# A minibinder against a Colletotrichum BTB domain protein

The target was a BTB domain-containing protein from the Colletotrichum gloeosporioides species complex.

Target sequence: MSPFGDQDQYLLMSGILSDCMVICGDKSWNLHKTILCTRSSYFKSVLLNNWPEAKISKVEITEYTPDEIDQLIRFIYLGKVNFQPFEKANTILHNCARLWILGDYFNVQALCDEVMDYLTNKVVPRNGRLAEAQGFSLNPQDWLDAGRCIYTEYEKKHKLKDAFLAITLDKIFVRKQAINMREYKTLCREYNQFGTDAMLKLIKDGTTRLQ

Starting binder: MRFVLKIELRGGNHVAVIVFDDGQSPESIAPQLERDLIQVVERLKQGDVSPDDFVELKDAFHDLIEILEEEMRRR

In silico complex, binder last:
């Protein structure tokens, strides 16, 4: 969290001194180039080059929903993610995958890092300490939705894939939970690479335990 | 003791044969076991692999590892 978080929150909420606008669908935000461009190289590239968008100080985003862009903008200004709604709805895996993808697309590495830190501390099993001891309860549909996000078109999601596979092995393979037949088959059918990745990780983790 | 795992998959035959002799421990064969199982997966990637094949292999590999882990504890 930035030591100036209250000041940045005030700038976001008031729009005072704004010098650019982001537009997504029917929603818009009056924002600050100094904040966006120093914290996102995507916005730096779009707002500080010689292209027409930089001259009119407007960026229209069509690839994401207004709610996703609001989450991105709030993170850029405030430096934190509020995971509590995802915990209450038991949609942690899918929402973490979407936030990671958002951070990657807009080149906000800190957002990707916060998502991975959360998953590591809350969800991914480690050293015989299960994610269940940390309050995580697997939702099969959430797992499937996360898998779809992770395996769609984005080849460079190494850390996110590793976390997803670790959760899969712990919750589905080792514990033989109910989703390993239906939702597992569904993801394997949709993405053959997922099935292969999961098998290779099962082999590696299993043979390591023999040593 | 001898342990043999044989898997026959829909669409083709895939066999993993693991032999554990009295003079060998699971720890000593783990590197070769890993290589052999990875080659089975590589062959599956090149063949017609169904979701049921992945489930069958998952269960077989899990059971194999459990058996070997129990053998380690007995020693």
């Amino acid at each position: 969290m930035s030591p100036f978080g209250d000041q940045d929150q005030y700038l976001l909420m008031s729009g005072i001194l704004s010098d650019c606008m982001v537009i997504c669908g029917d929603k818009s935000w009056n924002l600050h180039k100094t904040i966006l461009c120093t914290r996102s190289s995507y916005f730096k590239s779009v707002l500080l080059n010689n292209w027409p968008e930089a001259k009119i100080s407007k960026v229209e985003i069509t690839e994401y929903t207004p709610d996703e862009i609001d989450q991105l903008i709030r993170f850029i200004y405030l430096g934190k993610v509020n995971f509590q709604p995802f915990e209450k709805a038991n949609t942690i895996l899918h929402n973490c995958a979407r936030l990671w993808i958002l951070g990657d697309y807009f080149n906000v590495q800190a957002l990707c890092d916060e998502v991975m830190d959360y998953l590591t501390n809350k969800v991914v099993p480690r050293n015989g300490r299960l994610a269940e001891a940390q309050g995580f309860s697997l939702n099969p549909q959430d797992w499937l939705d996360a898998g779809r996000c992770i395996y769609t078109e984005y080849e460079k999601k190494h850390k996110l894939k590793d976390a997803f596979l670790a959760i899969t092995l712990d919750k589905i393979f080792v514990r033989k939970q109910a989703i390993n037949m239906r939702e597992y088959k569904t993801l394997c059918r949709e993405y053959n690479q997922f099935g292969t990745d999961a098998m290779l990780k099962l082999i590696k983790d299993g043979t390591t335990r023999l040593q | 003791m001898r342990f043999v795992l044989k898997i026959e998959l829909r669409g083709g035959n895939h066999v993993a044969v693991i032999v554990f002799d009295d003079g060998q421990s699971p720890e000593s064969i783990a590197p070769q076991l890993e290589r052999d199982l990875i080659q089975v997966v590589e062959r599956l990637k090149q063949g017609d692999v169904s979701p049921d094949d992945f489930v069958e292999l998952k269960d077989a590999f899990h059971d194999l590892i459990e058996i070997l882990e129990e053998e380690m504890r007995r020693r």

Every structure and outcome here came from computation, with no affinity ever measured.

## The helix faces opposite target Met199 and Thr207

We begin with binder Leu57→Ile, for which the predicted effect on binding was unfavorable. Leu57, on the binder's second helix, had rested against target Met199, and the variant could not be placed confidently. Isoleucine branches closer to the backbone, so it may have fitted this helical site less well.

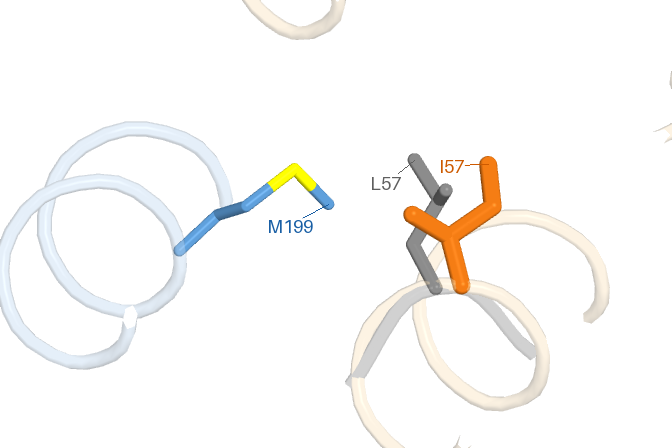
Leu57→Ile beside target Met199, with the old side chain gray, the new one orange and target residues blue. Here and below, any dashes link polar atoms that lie close in one sampled model; some don't hold up in repeat predictions, and the text doesn't count them.

Next, Leu33→Phe, and the computed call: far worse. Leu33, on the binder's first helix, had leaned on target Thr207. The variant had no reliable pose, so we can only suspect that the ring was too bulky.

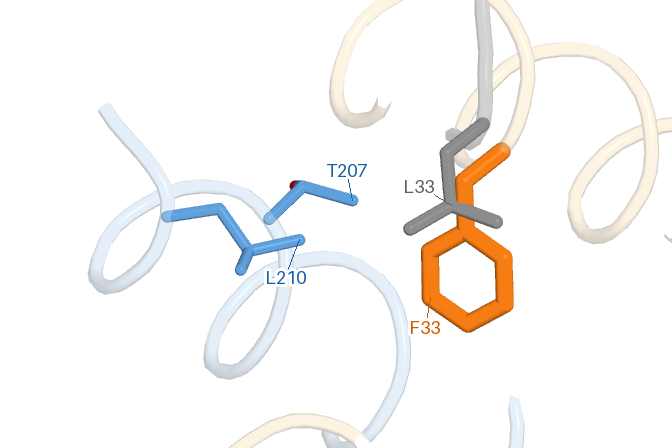
Leu33→Phe with target Thr207 and Leu210.

Lys45→Tyr with Lys58→His made predicted binding about the same. Tyr45 kept lysine's contact with target Thr196 and added Asn192. Lys58 had touched target Phe173; histidine also reached Met199 and Leu202, and hydrogen-bonded to Tyr184 and the Gly195 backbone. Binder Phe54, meanwhile, let go of Met199. Notice that extra contacts brought no clear gain.

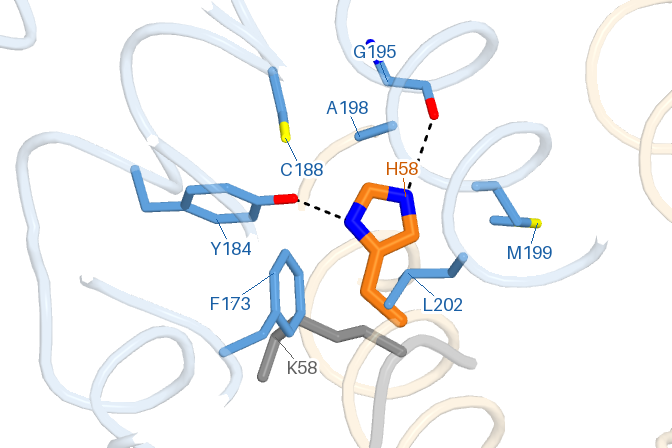
Lys58→His among target Phe173, Tyr184, Gly195, Met199 and Leu202.

With Ala30→Arg and Ile65→Gln, modelled binding came out far weaker than for the baseline, still the starting design. Ala30 had sat against target Leu210 and Gln211, and Ile65 against Gly206. No trustworthy pose emerged. Both substitutions put longer, polar groups into nonpolar contacts, and either could have been responsible.

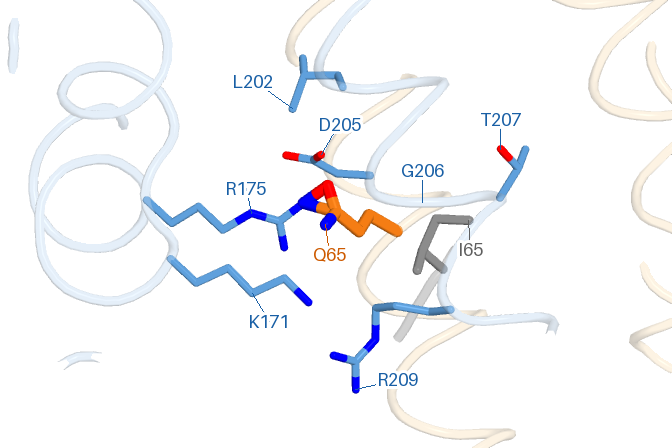
Ile65→Gln near target Leu202, Gly206 and Arg209.

Predicted binding after Pro31→Glu and Phe54→Met was weaker. Pro31 had only grazed target Gln211, while Phe54 had covered Gly195 and Met199. The variant's placement was uncertain, leaving no contacts to tell us which substitution mattered.

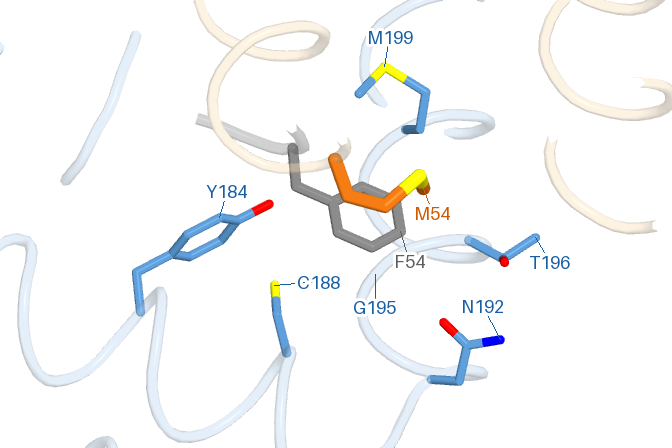
Phe54→Met near target Gly195, Thr196 and Met199.

## Around target Leu202 and Ile203

With Pro51→Ala and Phe61→Tyr, the binder was predicted to grip the target better. Ala51 kept proline's contact with target Arg189 and added Cys188. Tyr61 preserved the ring's packing on target Met199, Leu202 and Ile203, and gained hydrogen bonds to the backbone of Leu202, Ile203 and Thr207. That hydroxyl is an appealing explanation, though the substitutions were never separated. Both entered the baseline.

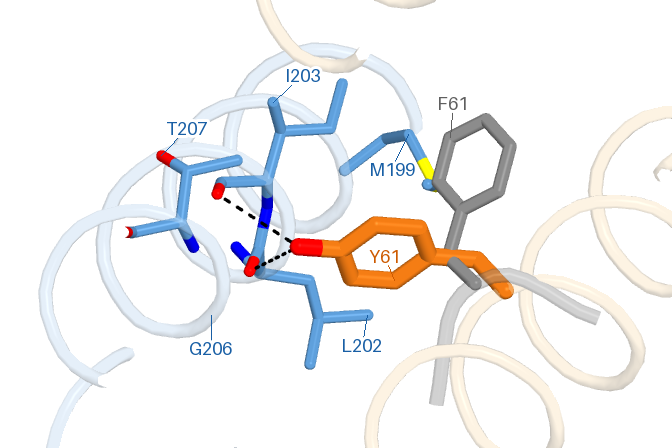
Phe61→Tyr against target Met199, Leu202, Ile203 and Thr207.

We then come to Lys45→Tyr with Leu57→Pro, where the predicted effect was strongly unfavorable. Lys45 had been brushing target Thr196 and Leu57 touching Met199; now the complex could not be modelled confidently. Tyr45 had appeared in a neutral pair earlier, so suspicion falls on proline, which disrupts a helix's backbone hydrogen bonding.

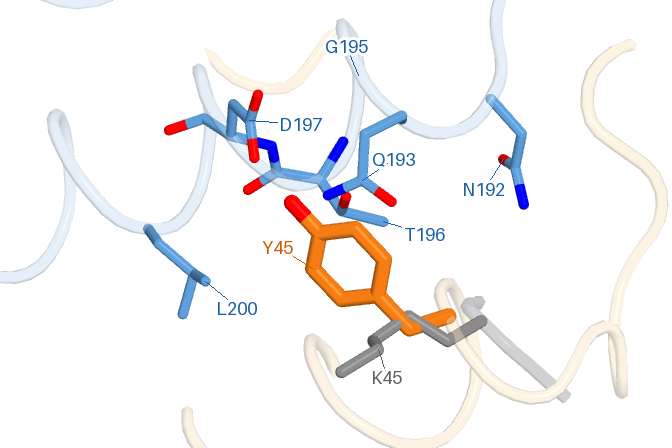
Lys45→Tyr, with the variant laid onto the earlier design's pose, near target Asn192, Thr196 and Leu200.

For Ile38→Trp with Phe54→Thr, the computed verdict: far worse. Ile38 had met target Leu200, and Phe54 had lain over Gly195 and Thr196. Without a dependable pose, crowding by tryptophan and lost coverage from the small threonine both remained plausible.

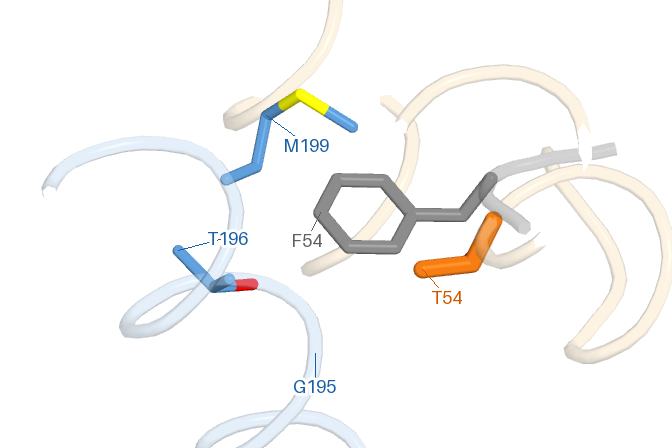
Ile38→Trp's companion substitution, Phe54→Thr, beside target Gly195, Thr196 and Met199.

Leu33→Ile with His62→Leu made predicted binding stronger. Ile33 only skimmed target Thr207, where leucine had packed. His62 had lacked a steady partner, whereas Leu62 settled onto target Phe173 and Leu202. Covering that hydrophobic patch probably helped, though we cannot divide the credit. Both were carried forward, despite lost hydrogen bonds from binder Glu34 and Lys58.

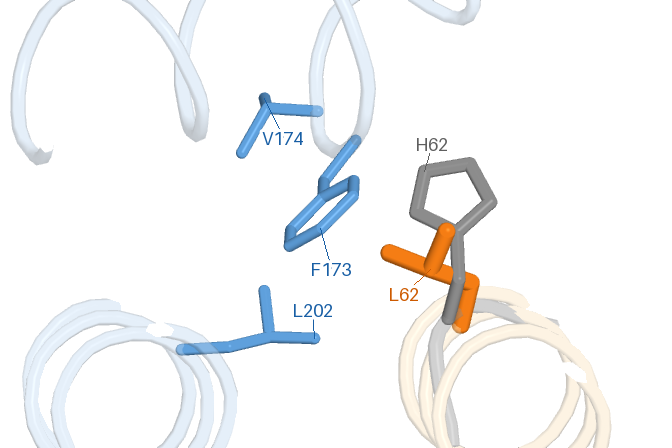
His62→Leu beside target Phe173, Val174 and Leu202.

With Lys58→Gln, modelled binding came out stronger than for that baseline. Here we have a substitution on its own. Lysine had simply lain against target Tyr184; glutamine hydrogen-bonded to it and also packed on Met199 and Leu202. A neutral amide likely suited this largely nonpolar pocket better than a charge. Nearby, binder Asp52 switched its salt bridge from target Lys185 to Arg189. Gln58 joined the baseline.

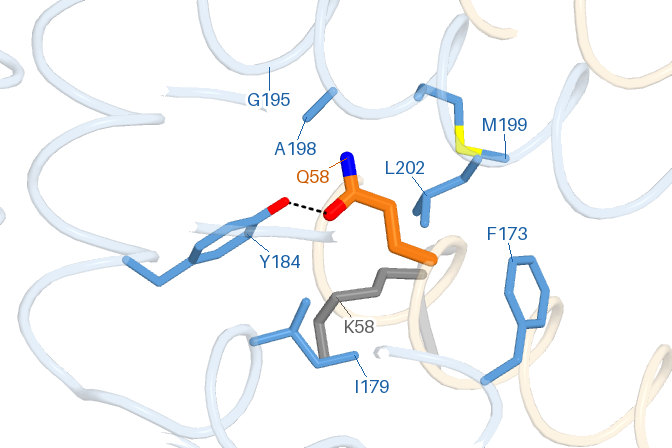
Lys58→Gln among target Tyr184, Gly195, Met199 and Leu202.

## The charged rim and target Thr196

Predicted binding after Lys45→Arg and Glu69→Arg was weaker. Arg45 touched target Thr196 just as lysine had. Glu69, however, had formed a salt bridge with target Arg209. Arg69 found a hydrogen bond to that residue's backbone but brought two positive charges together, a likely cost.

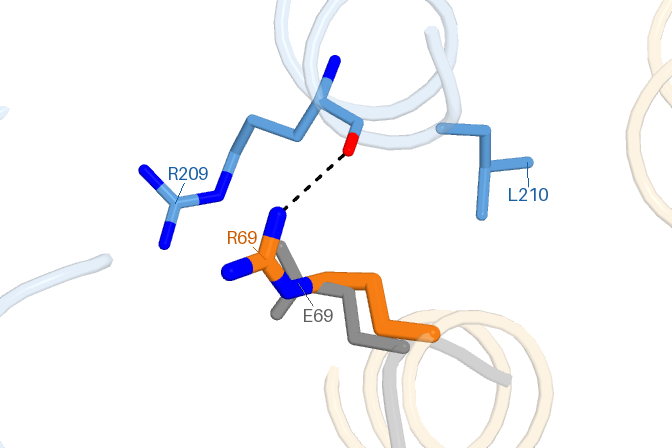
Glu69→Arg facing target Arg209 and Leu210.

With Ala51→Gln and Asp63→Thr, the binder was expected to grip far less well. Gln51 retained alanine's contacts with target Cys188 and Arg189. Thr63 lost aspartate's salt bridge to target Lys176, and neighboring binder Leu62 came away from Ile172 and Phe173. The missing charge may have loosened that edge, although Gln51 could have contributed.

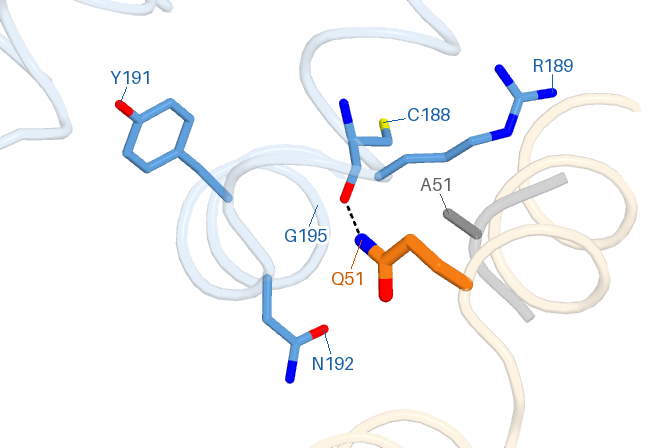
Ala51→Gln near target Cys188, Arg189 and Asn192.

For Val41→Phe with Asp52→Ala, the prediction was unfavorable. Phe41 met the same target residues as valine, Thr196, Met199 and Leu200, so its bulk reached nothing new. Ala52 gave up the salt bridge to target Arg189 and barely reached Lys185. Once more, a lost charge pair was a plausible cause, though not an isolated one.

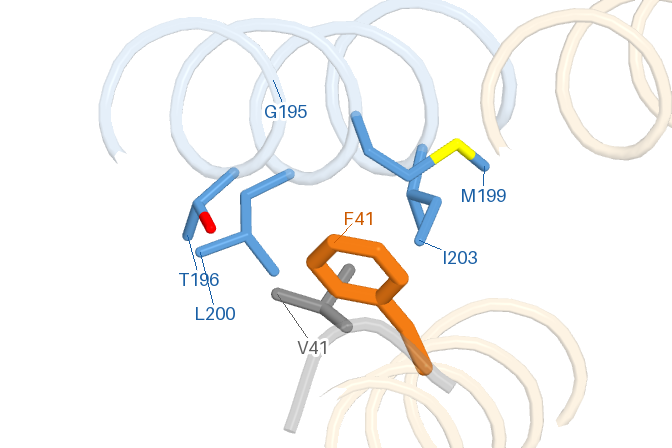
Val41→Phe against target Thr196, Met199 and Leu200.

Now Lys45→Leu with Glu69→Arg, and the computed call: far worse. Leu45 still touched target Thr196, while Arg69, without glutamate's salt bridge, hardly met Arg209 or Leu210. Compare the earlier Arg69 trial, which differed only in having arginine at 45 and lost less. That suggests leucine suited the position less well, though its contact did not show why.

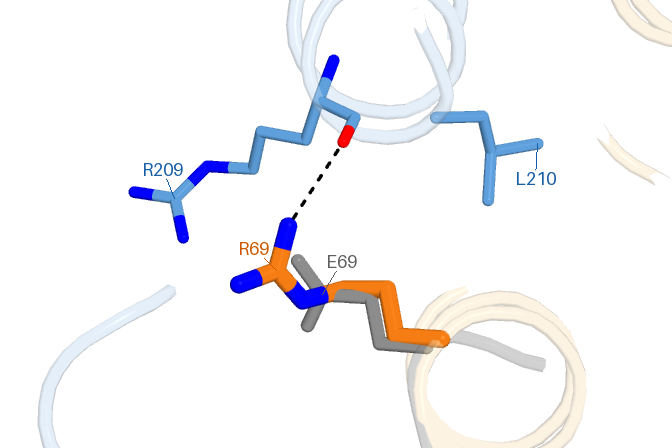
Glu69→Arg beside target Arg209 and Leu210.

## The nonpolar faces of both binder helices

Phe54→Met with Val55→Leu made predicted binding stronger. Met54 covered target Gly195 and Met199 as phenylalanine had, and Leu55 kept valine's partners, Tyr184, Lys185 and Cys188. Elsewhere, binder Leu57 regained target Met199, and Gln58 hydrogen-bonded to the Gly195 backbone, perhaps reflecting a closer fit. Remember that Met54 had fared worse alongside Glu31 in the starting design, so methionine alone cannot take the credit. Both substitutions entered the baseline.

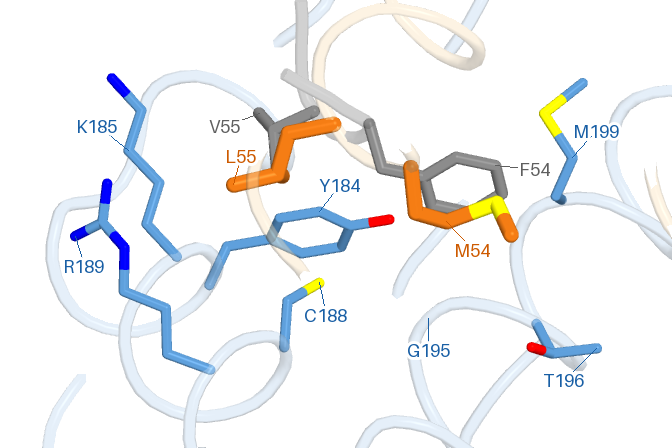
Phe54→Met and Val55→Leu against target Tyr184, Lys185, Cys188, Gly195 and Met199.

With Lys45→Leu and Leu68→Thr, modelled binding came out far weaker than for the baseline. Both positions kept their target partners, Thr196 and Leu210 respectively, while binder Glu66 lost its salt bridge to target Lys176. These contacts hardly explained so large a drop. Threonine may have covered Leu210 poorly, and Leu45 was already under suspicion.

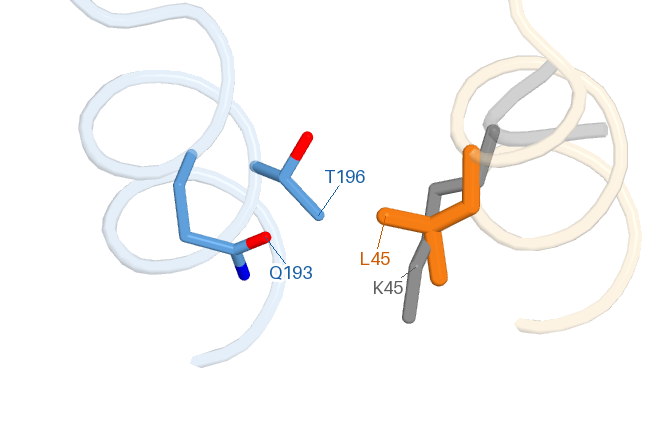
Lys45→Leu near target Gln193 and Thr196.

Predicted binding after Leu37→Glu and Leu57→His was far weaker. Leu37 had packed on target Ile203; glutamate traded that for a hydrogen bond to Thr207. His57 stayed against target Met199, as leucine had, and the bridge from binder Glu66 to target Lys176 disappeared. Putting polar groups on this hydrophobic face probably cost more than the new bond repaid.

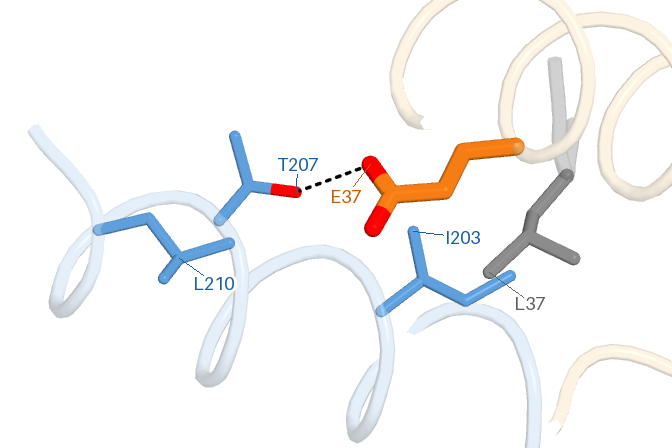
Leu37→Glu near target Ile203, Thr207 and Leu210.

## The whole interface

The best design carried Leu33→Ile, Pro51→Ala, Phe54→Met, Val55→Leu, Lys58→Gln, Phe61→Tyr and His62→Leu. It was predicted to bind far better than the start, with a confidently modelled interface.

Final binder: MRFVLKIELRGGNHVAVIVFDDGQSPESIAPQIERDLIQVVERLKQGDVSADDMLELQDAYLDLIEILEEEMRRR

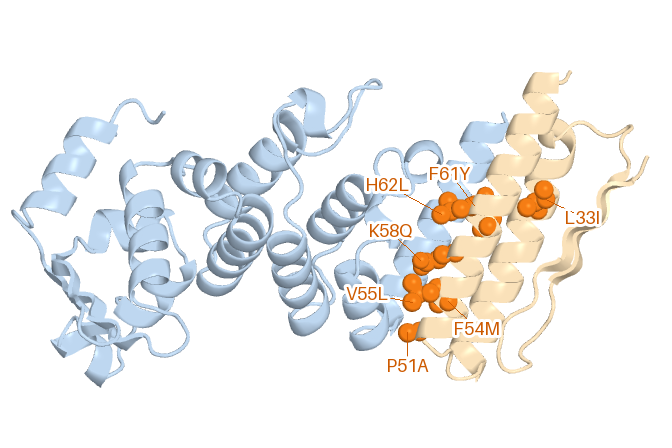
The final complex, with the target pale blue, the binder pale orange and side chains that differ from the start as orange spheres.

So what does this target want? The predictions favored a hydrophobic center: binder Leu37, Ile38, Val41, Met54 and Leu57 along target Gly195, Met199, Leu200 and Ile203. Around it, Leu55 covered target Tyr184 and Cys188, Leu62 covered the Phe173 patch, and Ile65 and Leu68 covered Leu210.

Within that surface, they favored uncharged hydrogen-bonding groups at two binder positions: Gln58, reaching target Tyr184, and Tyr61, packing while bonding to the Ile203 backbone. Only Gln58 was shown to help the prediction by itself. At the rim, they favored acids opposite the target's positive charges: Asp52 for Arg189, Asp63 and Glu66 for Lys176, and Glu69 for Arg209.

The predictions disfavored phenylalanine at binder position 33 and isoleucine at 57. On the weaker evidence of paired substitutions, they also argued against proline within the second helix, leucine at 45, bulky rings at 38 and 41, polar replacements at 37, 54, 57, 65 and 68, and removing or reversing the rim's negative charges.